User: The target is an RCK C-terminal domain-containing protein from Prolixibacter bellariivorans.

Target sequence: MLIPKQNNILNEIPNLEIIALKVEPISPLISQSLAEVQFRRTCGVTLLALKRGEELHEHPPANTIFREGDIAYVLGKPEQVARAVELFAHAGAE

Starting nanobody, numbered sequentially along the chain: DVQLVESGGGLVQPGGSLRLSCAASESLSSIRSVAWYRQGPGEQRELVAVINNLGGTFYADSVKGRFTISRDNAKNMVYLLMSNLRPEDTAVYYCNRWGRGPWGQGTQVTVSS

This is the structural model for those sequences.
Amino acid sequence: MLIPKQNNILNEIPNLEIIALKVEPISPLISQSLAEVQFRRTCGVTLLALKRGEELHEHPPANTIFREGDIAYVLGKPEQVARAVELFAHAGAE
Amino acid sequence: DVQLVESGGGLVQPGGSLRLSCAASESLSSIRSVAWYRQGPGEQRELVAVINNLGGTFYADSVKGRFTISRDNAKNMVYLLMSNLRPEDTAVYYCNRWGRGPWGQGTQVTVSS
């Protein structure tokens, strides 16, 4: 029985991360919809899921509105994730 | 609805500074988030900066550290202070509700020696 090498596909995949980001009180995201934010254009990340309280919403629809305390699961390269962190957490401190 | 009108563009040399203004026709406090966008020659419109009604901000990588967005609710104004300007900052600049509303005429910024 031949076991195929699977490493070639993984070696060609970008260094992607999945991270959970909480919508902080000062975040510009509050009261914005997914359609308005345009994560792919704004940060380069993809929103995979949104957790609100105990509920996990996979593939949230484009009209979903962010609220304080929401936890977003985003996928992206390290530099893209760093941009998203800024949008979720502390972008207005300066 | 509240209208947002851009002004303050002009010709400036590289390394210079310029402050753009975004005037709201009514109380600015009724608008949660205001964004500045820009569109250079032959380019797609891109987000530059955002400010919300609590002072939360976000900046595009290309302008972070050089541009500052600010908000003055008493004067119904949003400002974009642009410092250390570069030729690639040449564009028509627009202010709008973040992801909402029609685009205005914009204000031209040209950075050239």

All structures and binding effects here come from computation, not measurement.

What does R100Y, in the binder's CDR3, do?

Advisor: It is predicted to weaken binding, so the starting design remains the baseline. R100 forms a salt bridge with target E36, which the tyrosine only grazes, and binder R32 also loses its hydrogen bond to target S31. A neutral ring is probably a poor substitute for a positive charge beside this glutamate.

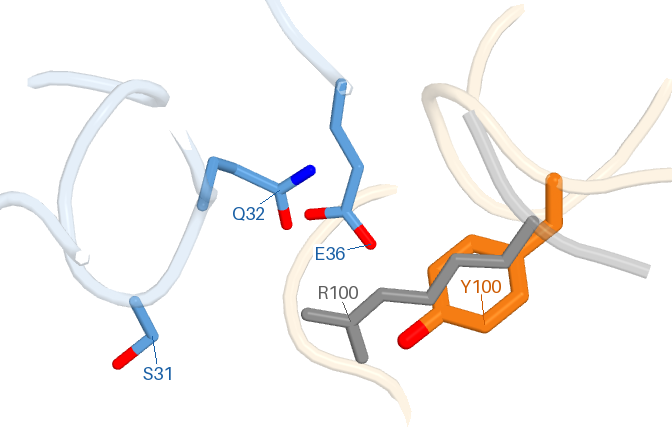
R100Y, with the old side chain in gray, the new one in orange, and target S31, Q32 and E36 in blue. Only one of the repeated predictions is pictured each time, with dashes for its possible hydrogen bonds; some don't hold up in repeat predictions, and the text doesn't count them.

User: What about G55R in CDR2?

Advisor: Predicted affinity decreases. The glycine lightly brushes target I26, while the arginine finds no consistent partner, and the hydrogen bond from binder R32 to target S31 disappears again. The loop may depend on a backbone shape that glycine adopts more easily.

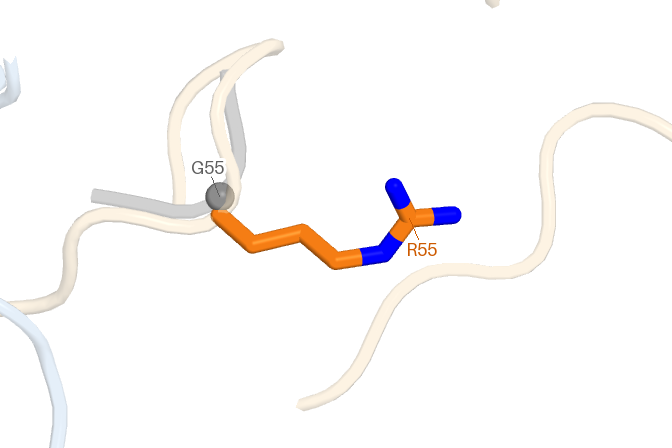
G55R, with no target residue near enough to be drawn.

User: How does N52T, in the same loop, fare?

Advisor: This candidate is a large predicted loss. N52 hydrogen-bonds to the backbone of target I26 and S27 and rests against P28; threonine keeps only the P28 contact. Binder R32 switches its hydrogen bonding from target S31 to the backbone of P25 and S27, without making up the difference. Threonine's shorter, branched side chain probably cannot place a polar group where asparagine holds its amide.

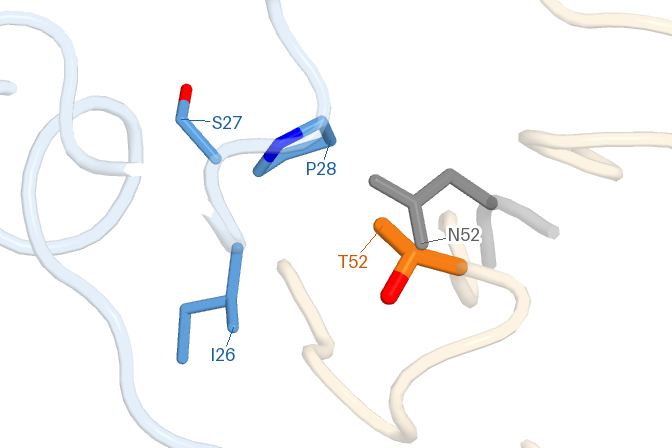
N52T beside target I26, S27 and P28.

User: And Y59D, at the end of CDR2?

Advisor: The modelled interaction gets weaker. Y59 has no consistent target contact in the baseline, whereas D59 makes a backbone hydrogen bond with target R83. The contacts do not explain the loss, and they show that an added bond need not mean a better design.

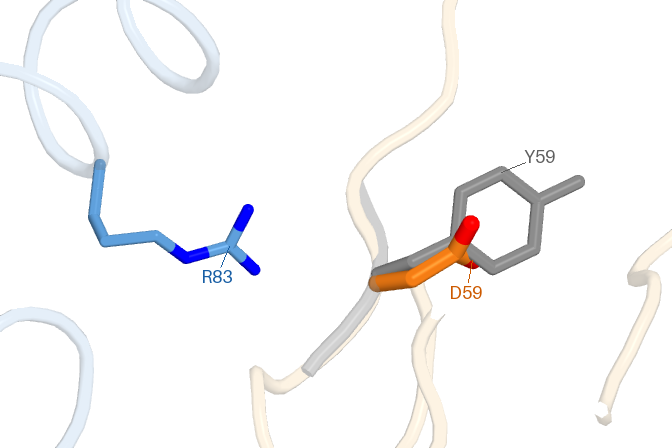
Y59D beside target R83.

User: What happens with L54F in CDR2?

Advisor: It is a predicted loss. Leucine and phenylalanine both just skim target P25 and I26, so the ring adds bulk with no closer fit. Binder S33 gains a hydrogen bond to the backbone of target P28, and the cause of the decline is unclear.

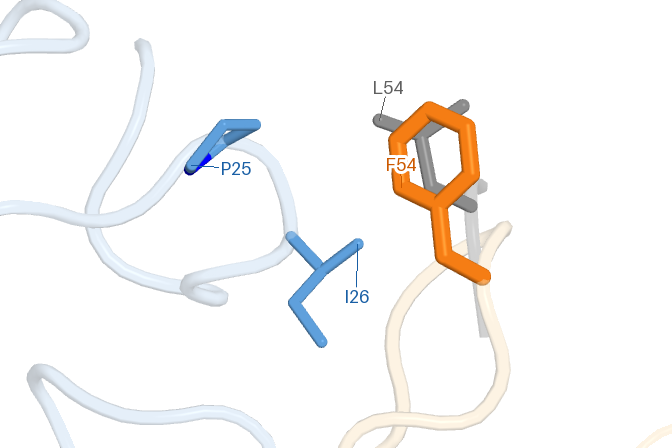
L54F near target P25 and I26.

User: What is the effect of F58M, also in CDR2?

Advisor: It is predicted to be severely damaging. F58 lies against target T42, C43, R83 and L87, all in helices, and with methionine the binder cannot be placed reliably. Methionine is hydrophobic too, which suggests that this patch needs the broad, rigid shape of the ring.

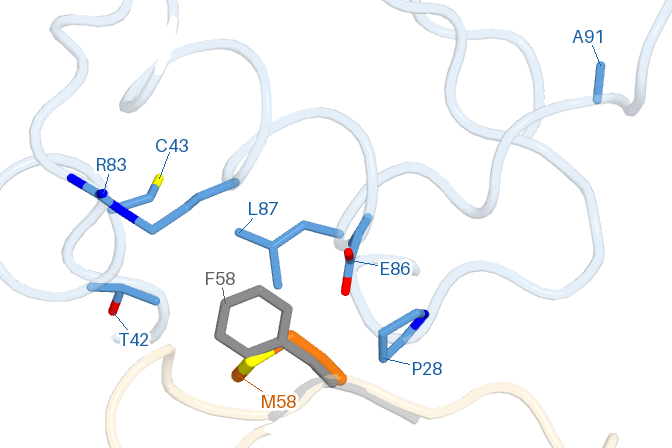
F58M among target P28, T42, C43, R83, E86, L87 and A91.

User: And F58K at that position?

Advisor: Predicted affinity decreases sharply. The ring that covers the target's helical patch is gone, and no dependable binding arrangement emerges. Lysine probably combines a poor shape with the cost of partly burying a charge.

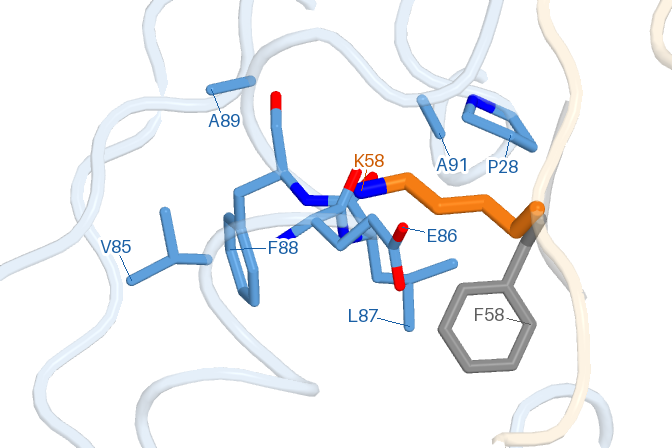
F58K overlaid on the baseline's pose, with target P28, V85, E86, L87, F88, A89 and A91.

User: How does G56T in CDR2 compare?

Advisor: It is a predicted gain, and this candidate becomes the baseline. Glycine makes only glancing contact with target I26 and P28, while threonine hydrogen-bonds to the I26 backbone and sits against P28. Binder N52 loses its bond to the backbone of target S27, but a compact side chain offering both a hydroxyl and a methyl group appears to be worth that trade.

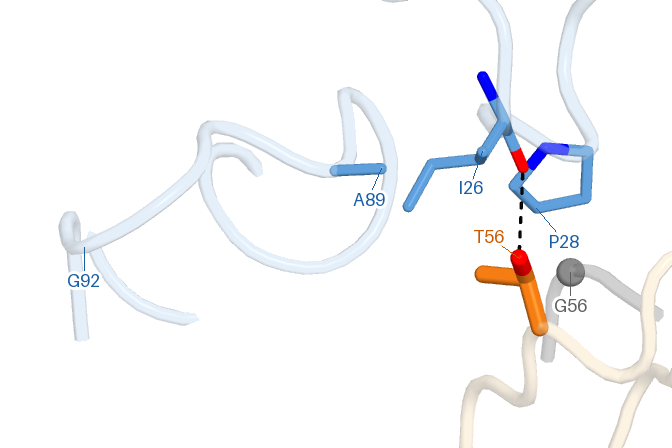
G56T with target I26, P28, A89 and G92.

User: What does R100K do in CDR3?

Advisor: The modelled interaction gets stronger, so R100K joins G56T in the baseline. With T56 present, arginine and lysine alike hydrogen-bond to the backbone of target S31 and lie against E36, forming a salt bridge with it. The positive charge is preserved, but these matching contacts do not reveal why lysine is preferred.

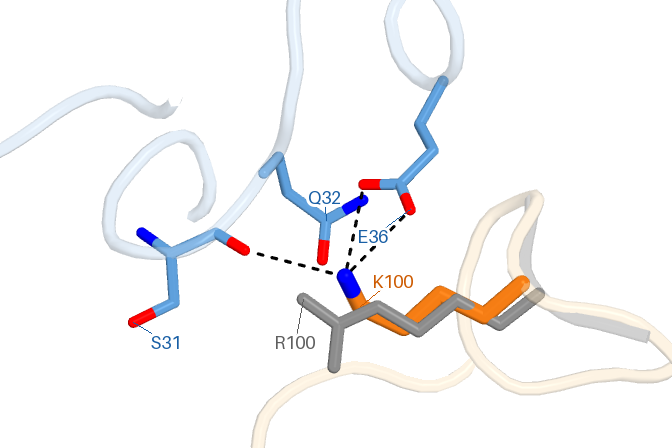
R100K beside target S31, Q32 and E36.

User: What about L54D in CDR2?

Advisor: It is predicted to weaken binding greatly. In the current baseline, L54 rests on target I26; with aspartate, the binder's placement becomes uncertain. A short, charged side chain is likely a poor neighbor for nonpolar isoleucine, and the earlier phenylalanine result suggests that shape matters here too.

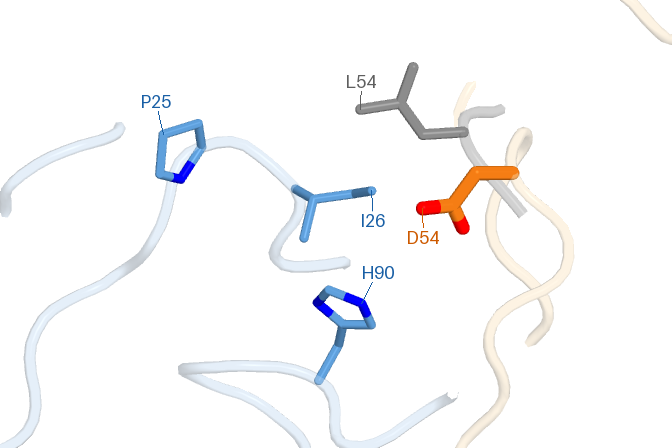
L54D near target P25, I26 and H90.

User: How does W98F in CDR3 turn out?

Advisor: The predicted loss is large. W98 nestles among target P28, L29, Q32, V37 and L87 and makes a backbone hydrogen bond with Q32. The phenylalanine candidate yields no trustworthy model of the complex. Although still aromatic, the smaller ring probably cannot span this largely hydrophobic site between the target's loop and helices.

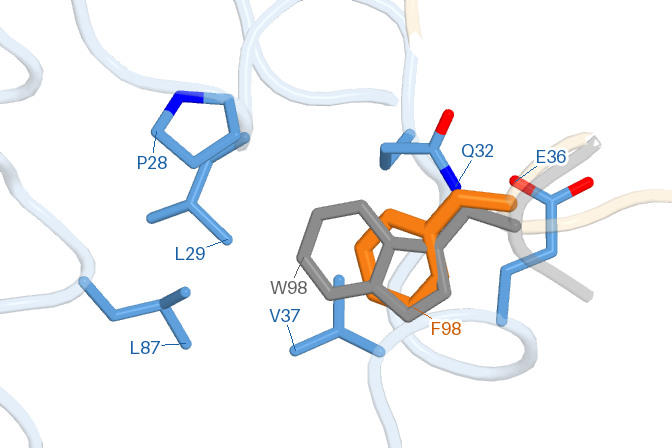
W98F overlaid on the baseline's pose, with target P28, L29, Q32, E36, V37 and L87.

User: Back in CDR2, what does F58E do?

Advisor: The modelled interaction gets much weaker. F58 now contacts target T42, R83, E86 and L87, and glutamate leaves the binding mode unresolved. It could in principle pair with target R83, but it would also sit near the negative E86. Together with methionine and lysine, it points to a need for the ring.

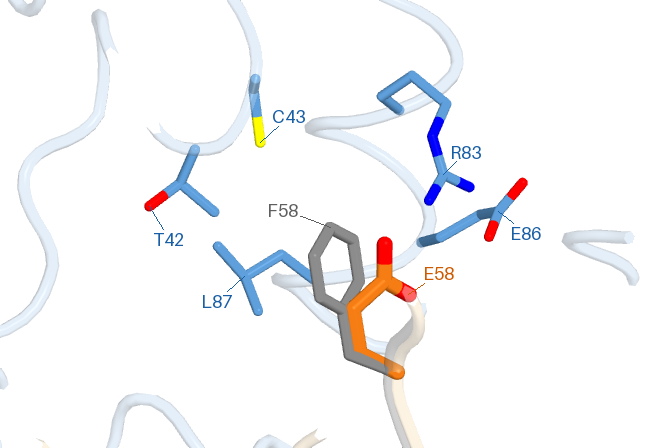
F58E overlaid on the baseline's pose, with target T42, C43, R83, E86 and L87.

User: And T56N, in the same loop?

Advisor: Predicted affinity decreases steeply, so T56 stays. Asparagine only brushes target I26, giving up threonine's hydrogen bond to that backbone and its contact with P28. Binder R32 also loses its bond to target S31. Polarity alone seems insufficient here; threonine's branched shape probably matters as well.

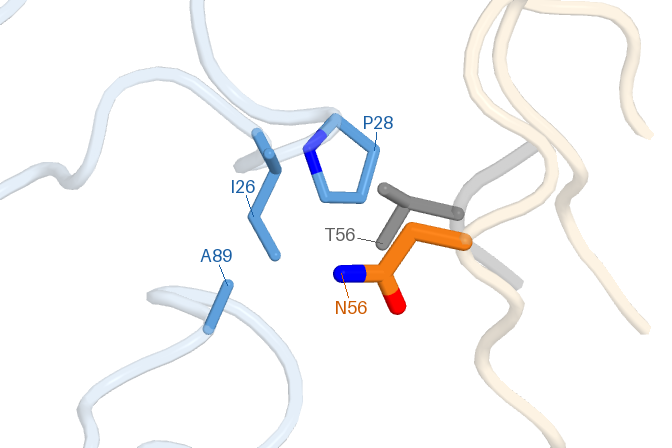
T56N with target I26, P28 and A89.

User: What happens with S33K in CDR1?

Advisor: This edit is predicted to be highly damaging. The small serine sits just within reach of target P28 and Q32, and with lysine no reliable complex is predicted. A long, charged side chain may be hard to accommodate so close to the target's loop.

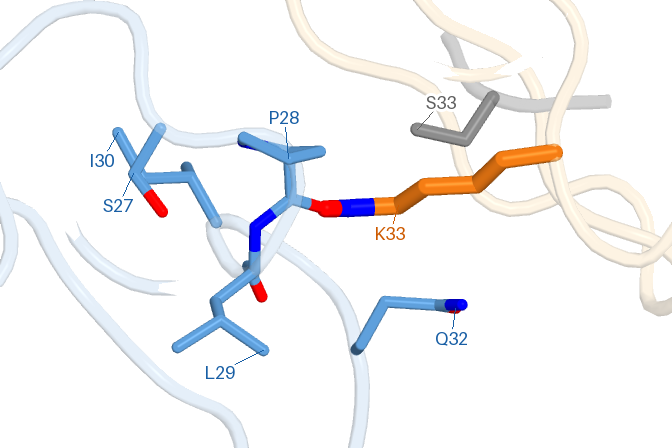
S33K beside target S27, P28, L29, I30 and Q32.

User: And S33N at that position?

Advisor: It is predicted to strengthen binding, and the baseline now carries S33N+G56T+R100K. Where serine makes only marginal contact, asparagine hydrogen-bonds to target Q32 and the backbone of P28, and also leans on that proline. Its amide appears to have the reach that serine lacks. Binder R32 loses its bond to target S31, so a candidate can improve without that bond.

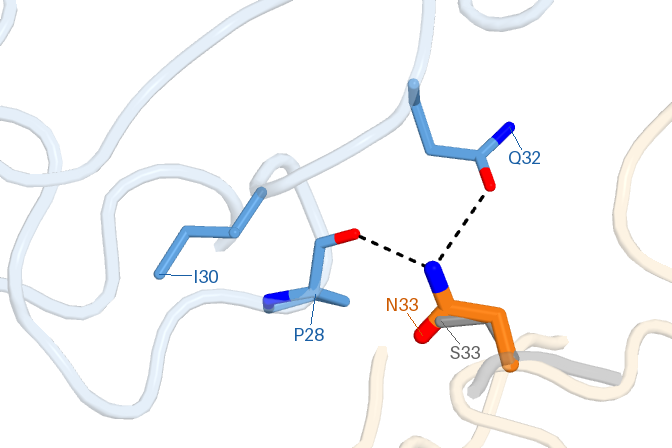
S33N beside target P28, I30 and Q32.

User: What does N33Y do there?

Advisor: It brings a large predicted loss, and N33 is kept. The edit removes the amide that bonds to target P28 and Q32, and the binder has no well-defined position afterward. Like lysine, tyrosine is probably too large for the space.

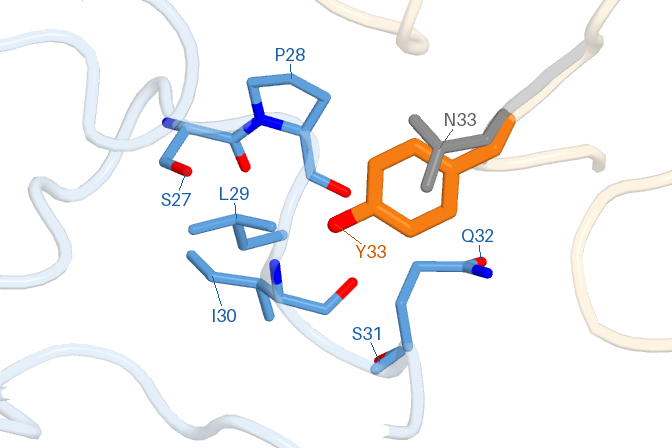
N33Y overlaid on the baseline's pose, with target S27, P28, L29, I30, S31 and Q32.

User: How about R97L in CDR3?

Advisor: It is predicted to be tolerated, with essentially no change, and the baseline keeps R97. Both arginine and leucine merely graze target Q32, which suggests that the charge here contributes little to the interface.

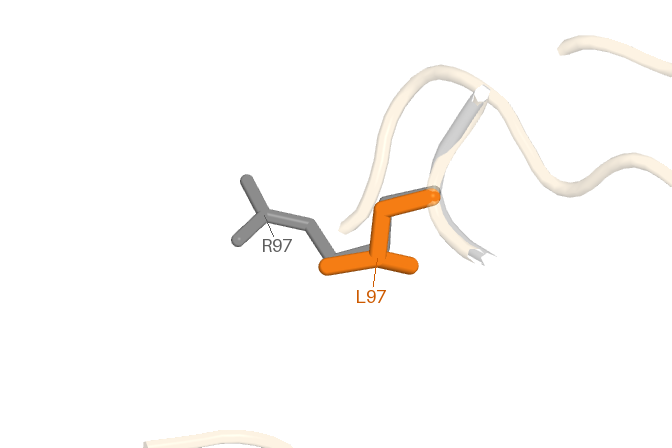
R97L, with no target residue near enough to be drawn.

User: What is the effect of N52H in CDR2?

Advisor: The modelled interaction gets far weaker. Histidine still lies against target P28 but lacks asparagine's hydrogen bond to the I26 backbone. As with threonine, the likely problem is geometry: the side chain can form hydrogen bonds, but apparently not at the distance and angle this backbone requires.

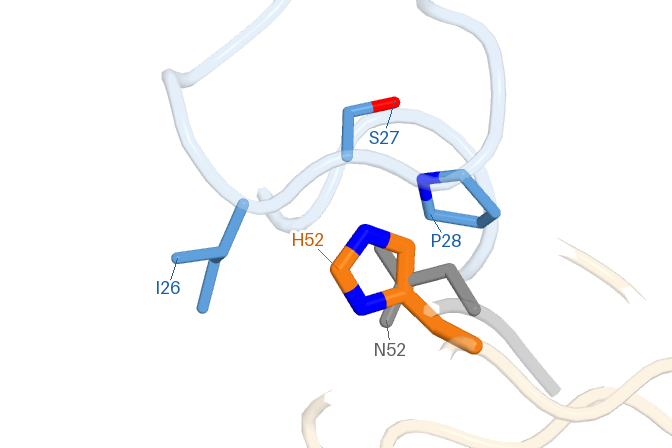
N52H beside target I26, S27 and P28.

User: And V50K, at the start of CDR2?

Advisor: It is predicted to weaken binding substantially. V50 has only a faint contact with target P28, yet lysine leaves the binder without a credible placement. It may push a long, charged side chain toward the nonpolar target surface that binder W98 occupies.

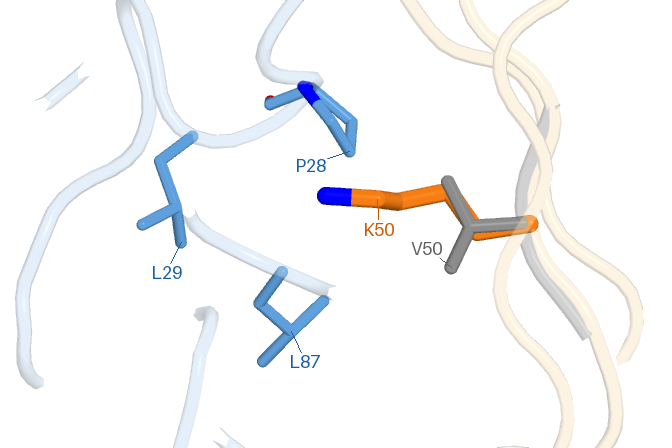
V50K overlaid on the baseline's pose, with target P28, L29 and L87.

User: Which design is best overall, and what does this target want from a binder?

Advisor: The best is S33N+G56T+R100K, a large predicted gain over the start, with a confidently modelled interface.

Final sequence: DVQLVESGGGLVQPGGSLRLSCAASESLSSIRNVAWYRQGPGEQRELVAVINNLGTTFYADSVKGRFTISRDNAKNMVYLLMSNLRPEDTAVYYCNRWGKGPWGQGTQVTVSS

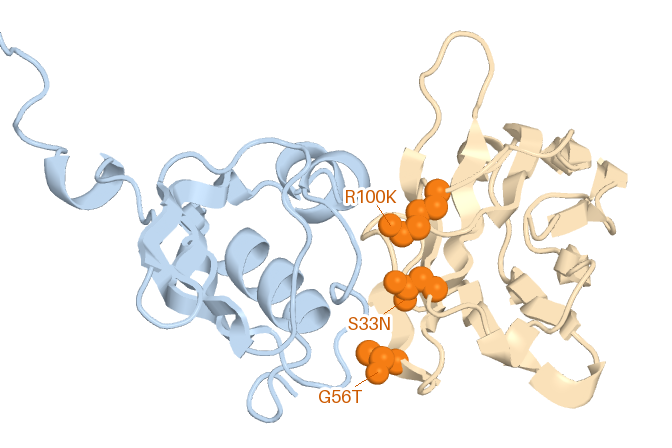
The whole final complex, with the target in pale blue, the binder in pale orange, and the side chains changed by S33N+G56T+R100K as orange spheres.

The predictions favor aromatic anchors on the binder: W98 among target P28, L29, Q32, V37 and L87, and F58 against target T42, C43, R83, E86 and L87. Along the target's loop they favor compact polar side chains that reach its backbone, with binder N52 and T56 bonding to target I26, and binder N33 to target P28 as well as Q32. Each also rests against that proline, while binder L54 supplies nonpolar contact with target I26.

Binder position 100 does best with a positive charge facing target E36, with lysine ahead of arginine. Binder framework residues D61 and K64 form salt bridges with target R83 and E86, respectively, though no candidate tests them.

The predictions disfavor shrinking the ring at binder position 98, removing it at 58, putting long or bulky side chains at 33, and introducing the charges tried at 50, 54, 55, 58 and 59. They also argue against treating polar residues as interchangeable at 52 and 56, where length and shape appear to decide whether a hydrogen bond forms.